Scientist: The target is a RusA family crossover junction endodeoxyribonuclease from Allisonella: MEEVHFIIPGRPVGKGRPRFTKNGHCWTPDRTVAYEREIKLAYWEDYGRRKFSSDKALAVTIVLYYVRPKSMTKAKRLLAQRGILRPIVKPDVDNVVKAILDALNGVAFEDDRQIVQVECEKWYDITEENEGFAYVTIKGWDYNIEETDNG

The starting minibinder is: MSRRERRRLFRKLARLFTIKMRKIYKKLRRNGDDNPEDYDEVFEGFQKIFKRIAKKIEKGEPEEVEEMLKKLEEALR

Predicted structure:
Amino acid sequence: MEEVHFIIPGRPVGKGRPRFTKNGHCWTPDRTVAYEREIKLAYWEDYGRRKFSSDKALAVTIVLYYVRPKSMTKAKRLLAQRGILRPIVKPDVDNVVKAILDALNGVAFEDDRQIVQVECEKWYDITEENEGFAYVTIKGWDYNIEETDNG
Amino acid sequence: MSRRERRRLFRKLARLFTIKMRKIYKKLRRNGDDNPEDYDEVFEGFQKIFKRIAKKIEKGEPEEVEEMLKKLEEALR
Repeated sequence: MEEVHFIIPGRPVGKGRPRFTKNGHCWTPDRTVAYEREIKLAYWEDYGRRKFSSDKALAVTIVLYYVRPKSMTKAKRLLAQRGILRPIVKPDVDNVVKAILDALNGVAFEDDRQIVQVECEKWYDITEENEGFAYVTIKGWDYNIEETDNG
Repeated sequence: MSRRERRRLFRKLARLFTIKMRKIYKKLRRNGDDNPEDYDEVFEGFQKIFKRIAKKIEKGEPEEVEEMLKKLEEALR
């Protein structure tokens, strides 16, 4: 397995702060749990039980597509589809990245310590449906690049 | 066609659209000088194709949709 690409449907959701009951039990907010489930289901639907082996270093790229507000003018929609107008709204990039990587830990890869690079961008949704989604790419580090240059 | 199958087909369509638009965006960024009208024209062209396929997914025509997605994927290579 060298590279995976998949779509997580639905509005991006960030990892919330843990909440504690009166008894001191720690739990994750319901919205975060549901999003983490969506991430796993999307990955399993495309790749099943396949995952990167623990000896692979991984580069992760995430593009978050936020729902466009209904009030967005036609001129602003053009800037958004070009990636010039970007959302300055919650959830924050780092919180969404954490939710995605936590959900994929033990699912797409054995351990998140394998991840040596993360890139993430906020965009407005580019589709007509405008329901929000995330695009995730995971790529194994290619140690054989110089072998392909033996032309 | 089941709700699960519709979701799967929409996810495949979104993936192809996103891959293509990401490739074009990166190419224009690398060159440092992009013509926004050329980008908009390409975007509108692909958006029309994807809208047509999305309508067929909503109508529940899975075999035709799978064939359209295969042809689109080949054309986008």

How does it sit?

Colleague: Its first helix runs from the target's acidic Glu38, Glu45 and Asp46 across a sheet bearing Ile7, Tyr65, Trp123 and Tyr135. Its second meets target Gln81, Arg82 and the loop around Ile126. All structures and binding outcomes here come from computation, not measurement.

Scientist: Binder Arg15 rests on target Ile7, while Tyr25 lies on Trp123 and hydrogen-bonds to Arg86. Is binding preserved, improved or reduced following R15E/Y25R?

Colleague: Preserved, as predicted, so the start remains the current lead. Glu15 hydrogen-bonds to target His5, and Arg25 to the Arg82 backbone. Both sit near like charges, perhaps offsetting those gains.

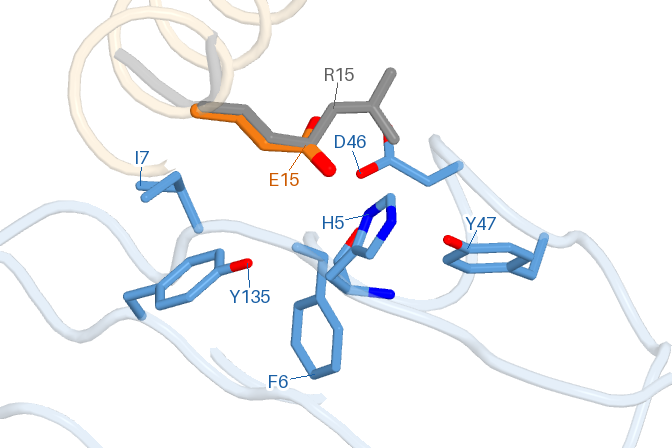
R15E near target His5, Ile7 and Asp46, with the old side chain gray, the new orange and target residues blue. Throughout, dashed lines are the polar contacts of just the one model drawn; the text counts only contacts that most of the models share.

Scientist: Binder Ile19 touches target Tyr135. Tyr39 lies against Gln81 and Arg82, hydrogen-bonding to the Gln81 backbone. Would I19L/Y39A hurt the grip?

Colleague: Yes, predicted binding weakens sharply, with no reliable placement. Losing the ring and hydroxyl may explain it, though Leu19 could contribute.

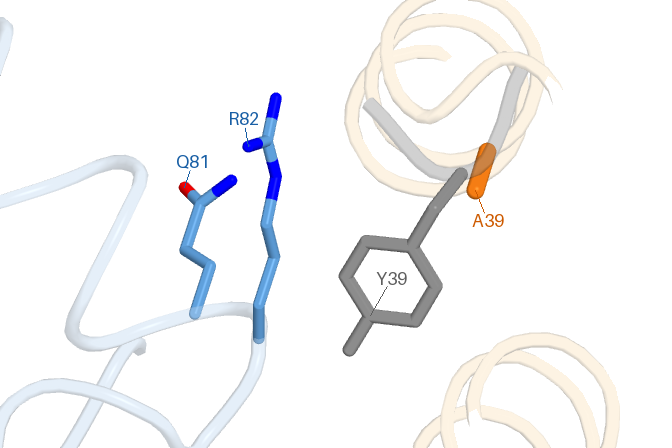
Y39A beside target Gln81 and Arg82.

Scientist: Binder Arg11 pairs with target Glu45 and Asp46 and bonds to the Ile7 and Ala42 backbones. Phe50 has no stable contact. What does R11K/F50Y do to affinity?

Colleague: Raises it in the model, making this mutant the current lead. Lys11 keeps both salt bridges. Tyr50 settles on target Thr127 and Glu129, hydrogen-bonding to the latter, and binder Lys51 reaches Glu128. That loop anchorage may help, but neither substitution is isolated.

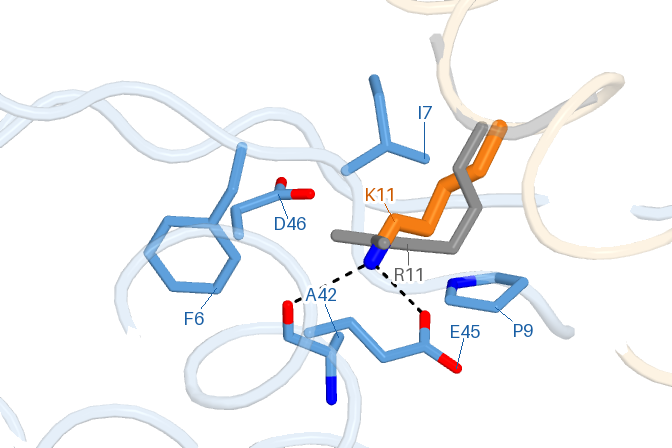
R11K among target Pro9, Ala42, Glu45 and Asp46.

Scientist: Binder Lys11 now holds those acids, and Pro36 touches target Arg82. How does binding fare following K11Y/P36A?

Colleague: It is predicted to fall, and the binder sits differently. Tyr11 lies on target Ile7, Thr127 and Phe133, while Ala36 loses contact. The missing positive charge probably matters.

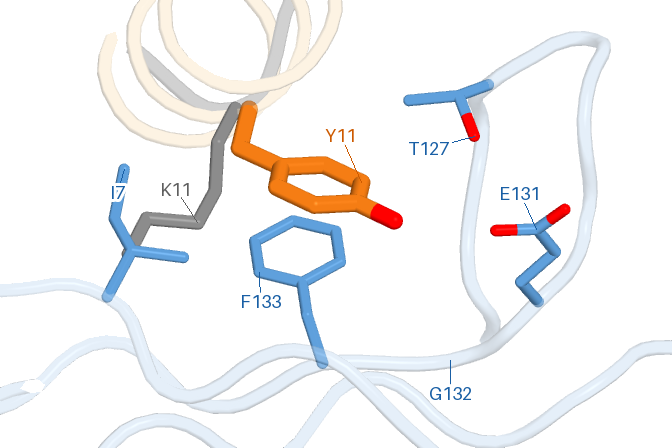
K11Y near target Ile7, Thr127 and Phe133, with the old binder superimposed.

Scientist: Binder Arg22 touches target Val63 and pairs with Glu121, while Tyr39 holds Gln81 and Arg82. Would R22E/Y39F hurt?

Colleague: Yes, modelled binding weakens greatly. Glu22 only grazes target Tyr135, and Phe39 keeps its packing without the hydrogen bond. Either lost polar link could be responsible.

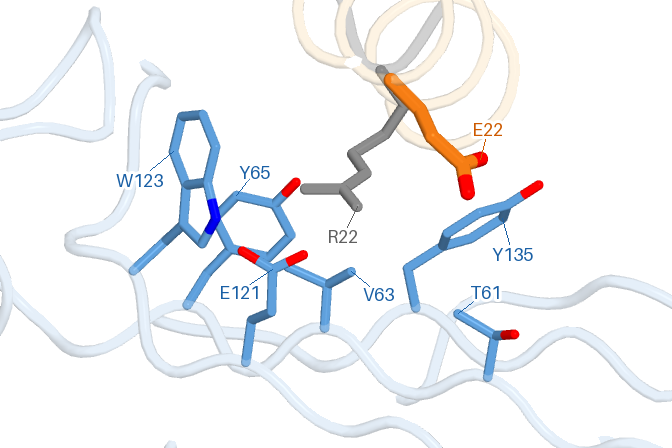
R22E near target Val63, Glu121 and Tyr135.

Scientist: Binder Arg7 pairs with target Glu38 and Glu45, and Tyr50 holds Thr127 and Glu129. Tell me what R7N/Y50S does to affinity.

Colleague: Lowers it steeply in the prediction, leaving the placement uncertain. Asparagine lacks the charge and serine the reach, so two anchors probably go together.

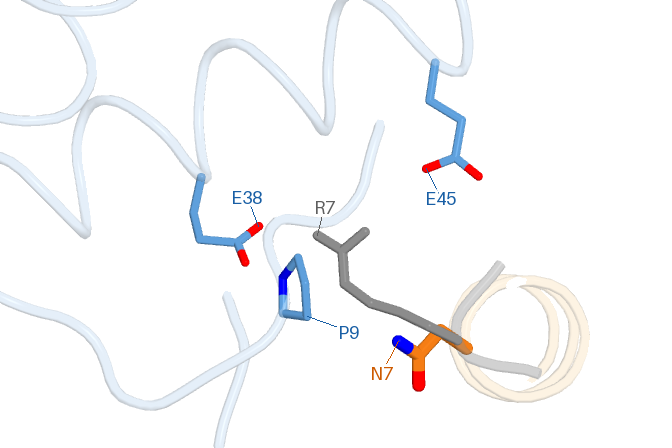
R7N near target Pro9, Glu38 and Glu45.

Scientist: Binder Phe10 skims target Glu129, and Tyr39 leans on Gln81 and Arg82. Does F10D/Y39V preserve, improve or reduce binding?

Colleague: A large reduction is predicted, with no dependable pose. Valine is probably too short, and aspartate may repel Glu129.

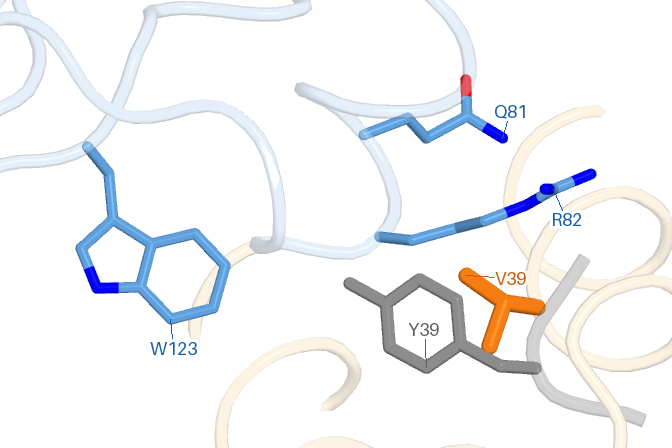
Y39V near target Gln81, Arg82 and Trp123.

Scientist: Binder Thr18 nestles against target Tyr65 and Tyr135, and Phe43 against Gln81 and Ile126. Would T18F/F43Q loosen the grip?

Colleague: Yes, severely, in a different modelled pose. Phe18 moves to target Gln81, Ile126 and Thr127, while Gln43 just brushes Gln81. Perhaps the ring is too bulky for threonine's spot, and glutamine too polar to cover Ile126.

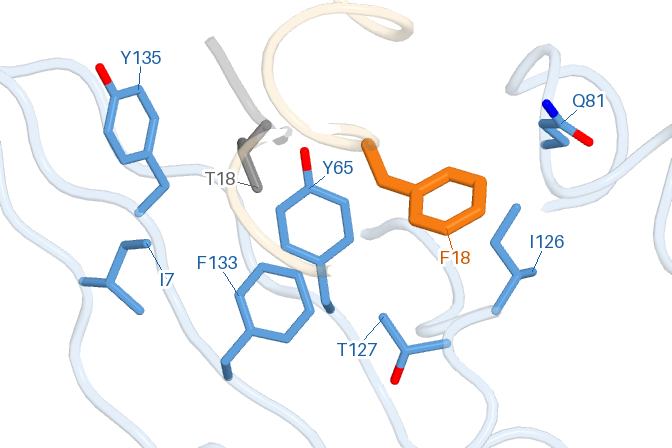
T18F among target Tyr65, Gln81, Ile126, Thr127 and Tyr135.

Scientist: Binder Arg22 pairs with target Glu121, and Tyr50 bonds to Glu129. What does R22K/Y50L do to affinity?

Colleague: Lowers the predicted affinity greatly. Lys22 loses the salt bridge and hardly reaches target Tyr135, while Leu50 leaves the loop. Charge alone seems insufficient at 22, where arginine's length and broad tip may matter.

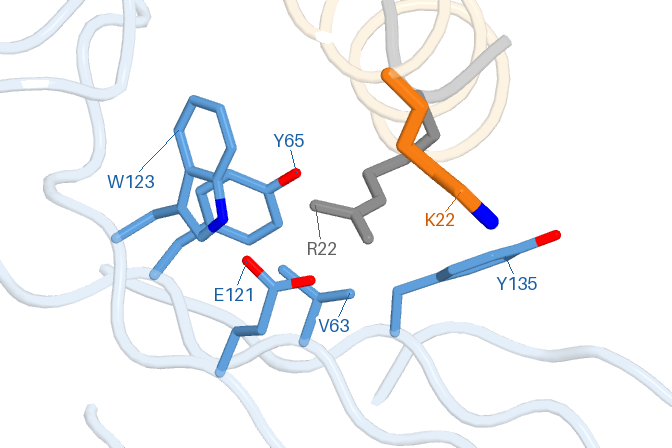
R22K near target Val63, Glu121 and Tyr135.

Scientist: Binder Tyr39 contacts target Gln81 and Arg82, and Lys51 touches Glu128. What happens to binding following Y39V/K51R?

Colleague: It is expected to drop heavily, with no trustworthy pose. Valine again removes the ring and hydroxyl, so Arg51 need not be the cause.

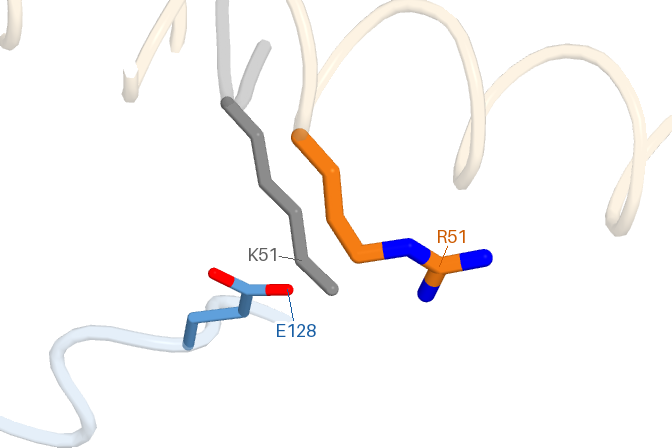
K51R beside target Glu128.

Scientist: Would Y25V/K51R hurt? Binder Tyr25 holds target Trp123 and Arg86, and Lys51 meets Glu128.

Colleague: Yes, predicted binding weakens drastically, and the placement is unresolved. Valine probably cannot span that site, but Arg51 appears in both mutants and remains suspect.

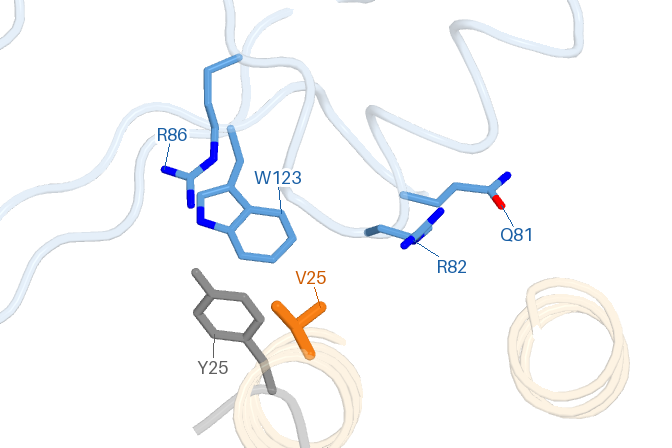
Y25V near target Arg82, Arg86 and Trp123.

Scientist: Binder Ala14 scarcely reaches target Ile7, and Pro36 touches Arg82. Tell me what A14M/P36A does to affinity.

Colleague: Raises it computationally, and this becomes the current lead. Met14 lies against target Ile7 and Phe133, while Ala36 keeps the Arg82 contact. Methionine plausibly fills a hydrophobic gap, though Ala36 may contribute.

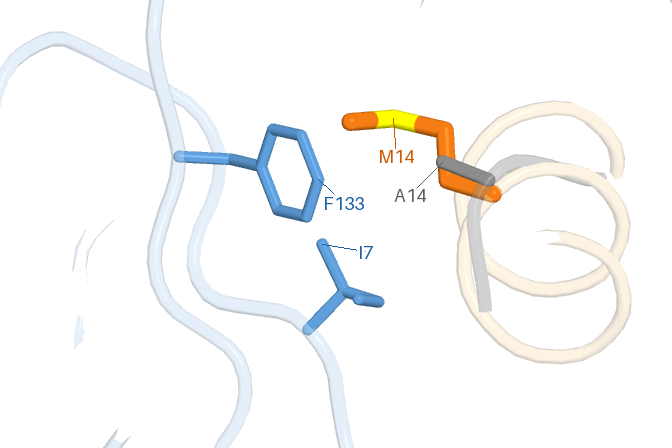
A14M beside target Ile7 and Phe133.

Scientist: Binder Tyr25 meets target Arg86 and Trp123, and Phe43 meets Gln81 and Ile126. Is binding preserved, improved or reduced following Y25F/F43L?

Colleague: Much reduced, by prediction. Phe25 rests on target Arg82 and Trp123 without a hydrogen bond, and Leu43 loses Ile126. The earlier Arg25 found a replacement hydrogen bond, which may explain why it was tolerated.

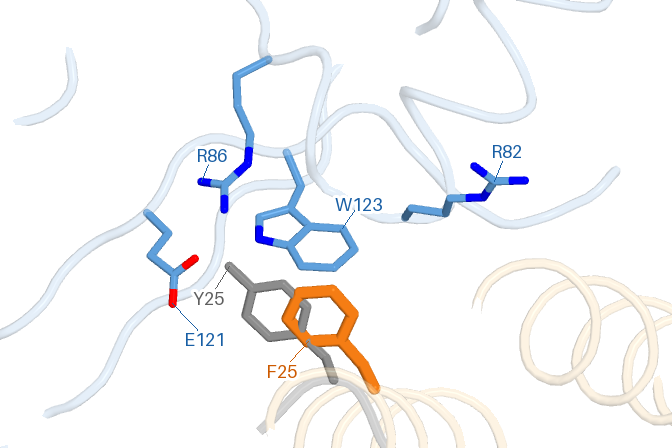
Y25F among target Arg82, Arg86 and Trp123.

Scientist: Binder Arg15 now touches target His5 and Ile7, while Gln47 has no lasting contact. Would R15E/Q47A hurt the grip?

Colleague: No, binding is predicted to hold steady, and the current lead stays. Glu15 again touches target Ile7 and bonds to His5, despite nearby Asp46. Ala47 makes no stable contact, so little seems lost there.

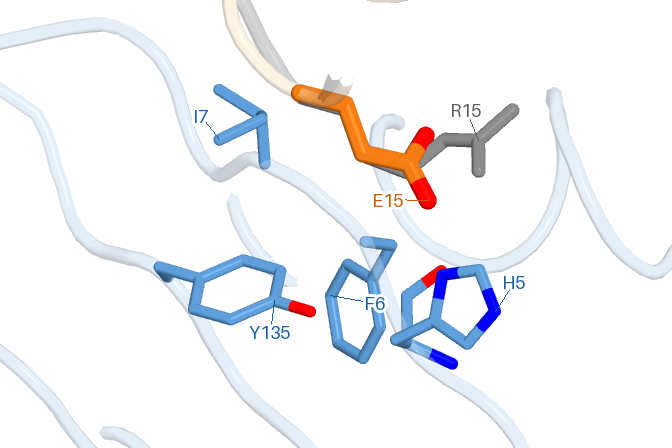
R15E near target His5, Ile7 and Tyr135.

Scientist: With binder Arg15 on target His5 and Ile7, and Tyr50 on Thr127 and Glu129, what does R15K/Y50F do to affinity?

Colleague: Lowers it in the model, and the pose shifts. Lys15 touches target Ile7 and Phe133, Phe50 leaves the loop, and binder Arg7 loses its salt bridges. Since position 15 tolerates even glutamate, the missing hydroxyl is the likelier cause.

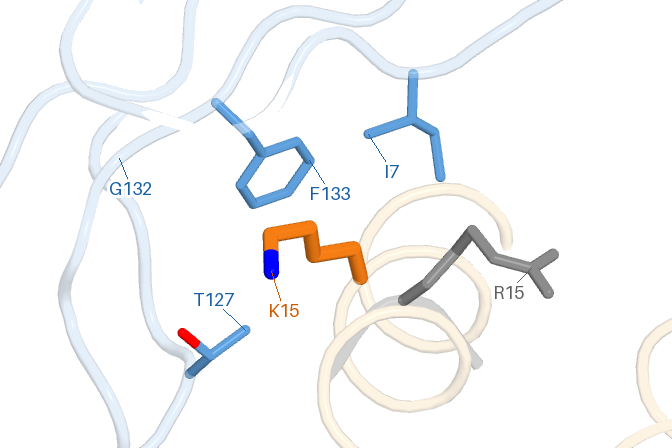
R15K near target Ile7 and Phe133, with the old binder superimposed.

Scientist: Binder Arg22 contacts target Val63, Tyr135 and Glu121, and Tyr25 contacts Arg86 and Trp123. How does binding fare following R22V/Y25F?

Colleague: It is predicted to fall sharply. Val22 merely grazes target Tyr65, and Phe25 rests on Arg82 and Trp123. Losing the neighboring salt bridge and hydrogen bond probably loosens this end.

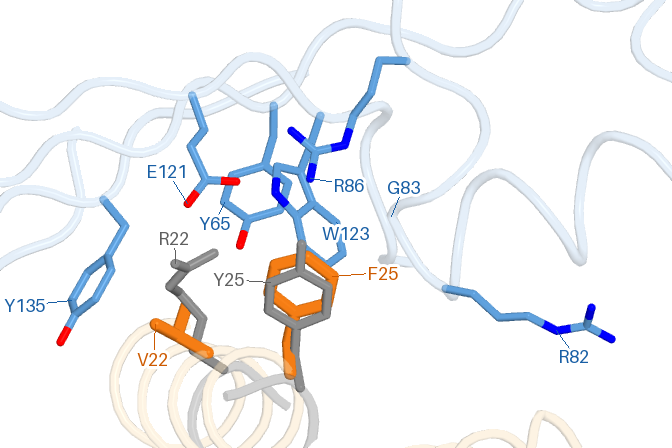
R22V/Y25F near target Tyr65, Arg82, Arg86, Glu121 and Trp123.

Scientist: Which design is best overall?

Colleague: The one carrying R11K/A14M/P36A/F50Y, predicted to bind far better than the start, with a confidently modelled interface: MSRRERRRLFKKLMRLFTIKMRKIYKKLRRNGDDNAEDYDEVFEGFQKIYKRIAKKIEKGEPEEVEEMLKKLEEALR

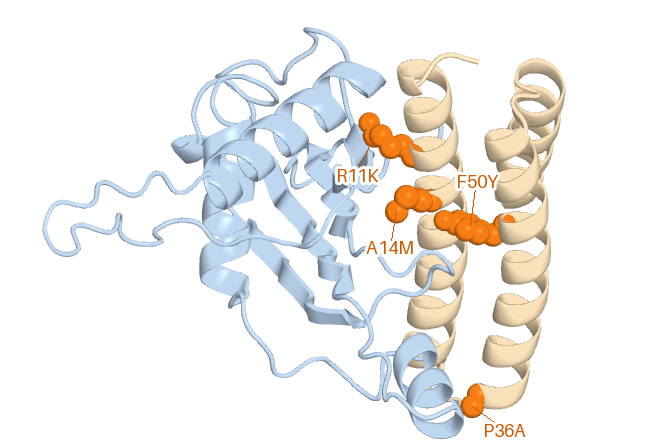
The final complex, with the target pale blue, the binder pale orange and side chains that differ from the start as orange spheres.

Scientist: What does this target want from a binder?

Colleague: The predictions favor positive side chains at binder positions 7 and 11 for the target's acidic helix, and arginine at 22 for Glu121. They favor methionine at 14 against target Ile7 and Phe133, compact threonine at 18, and phenylalanine at 43 against Ile126. Tyrosines at 25, 39 and 50 combine packing with hydrogen bonds to target Arg86, the Gln81 backbone and Glu129, while Lys51 pairs with Glu128.

Binder positions 15 and 47 look forgiving. The predictions argue against shrinking those tyrosines, removing their hydroxyls without a replacement bond, adding bulk at 18, or breaking the salt bridges. Substitutions come in pairs throughout, so each single-position preference remains an inference.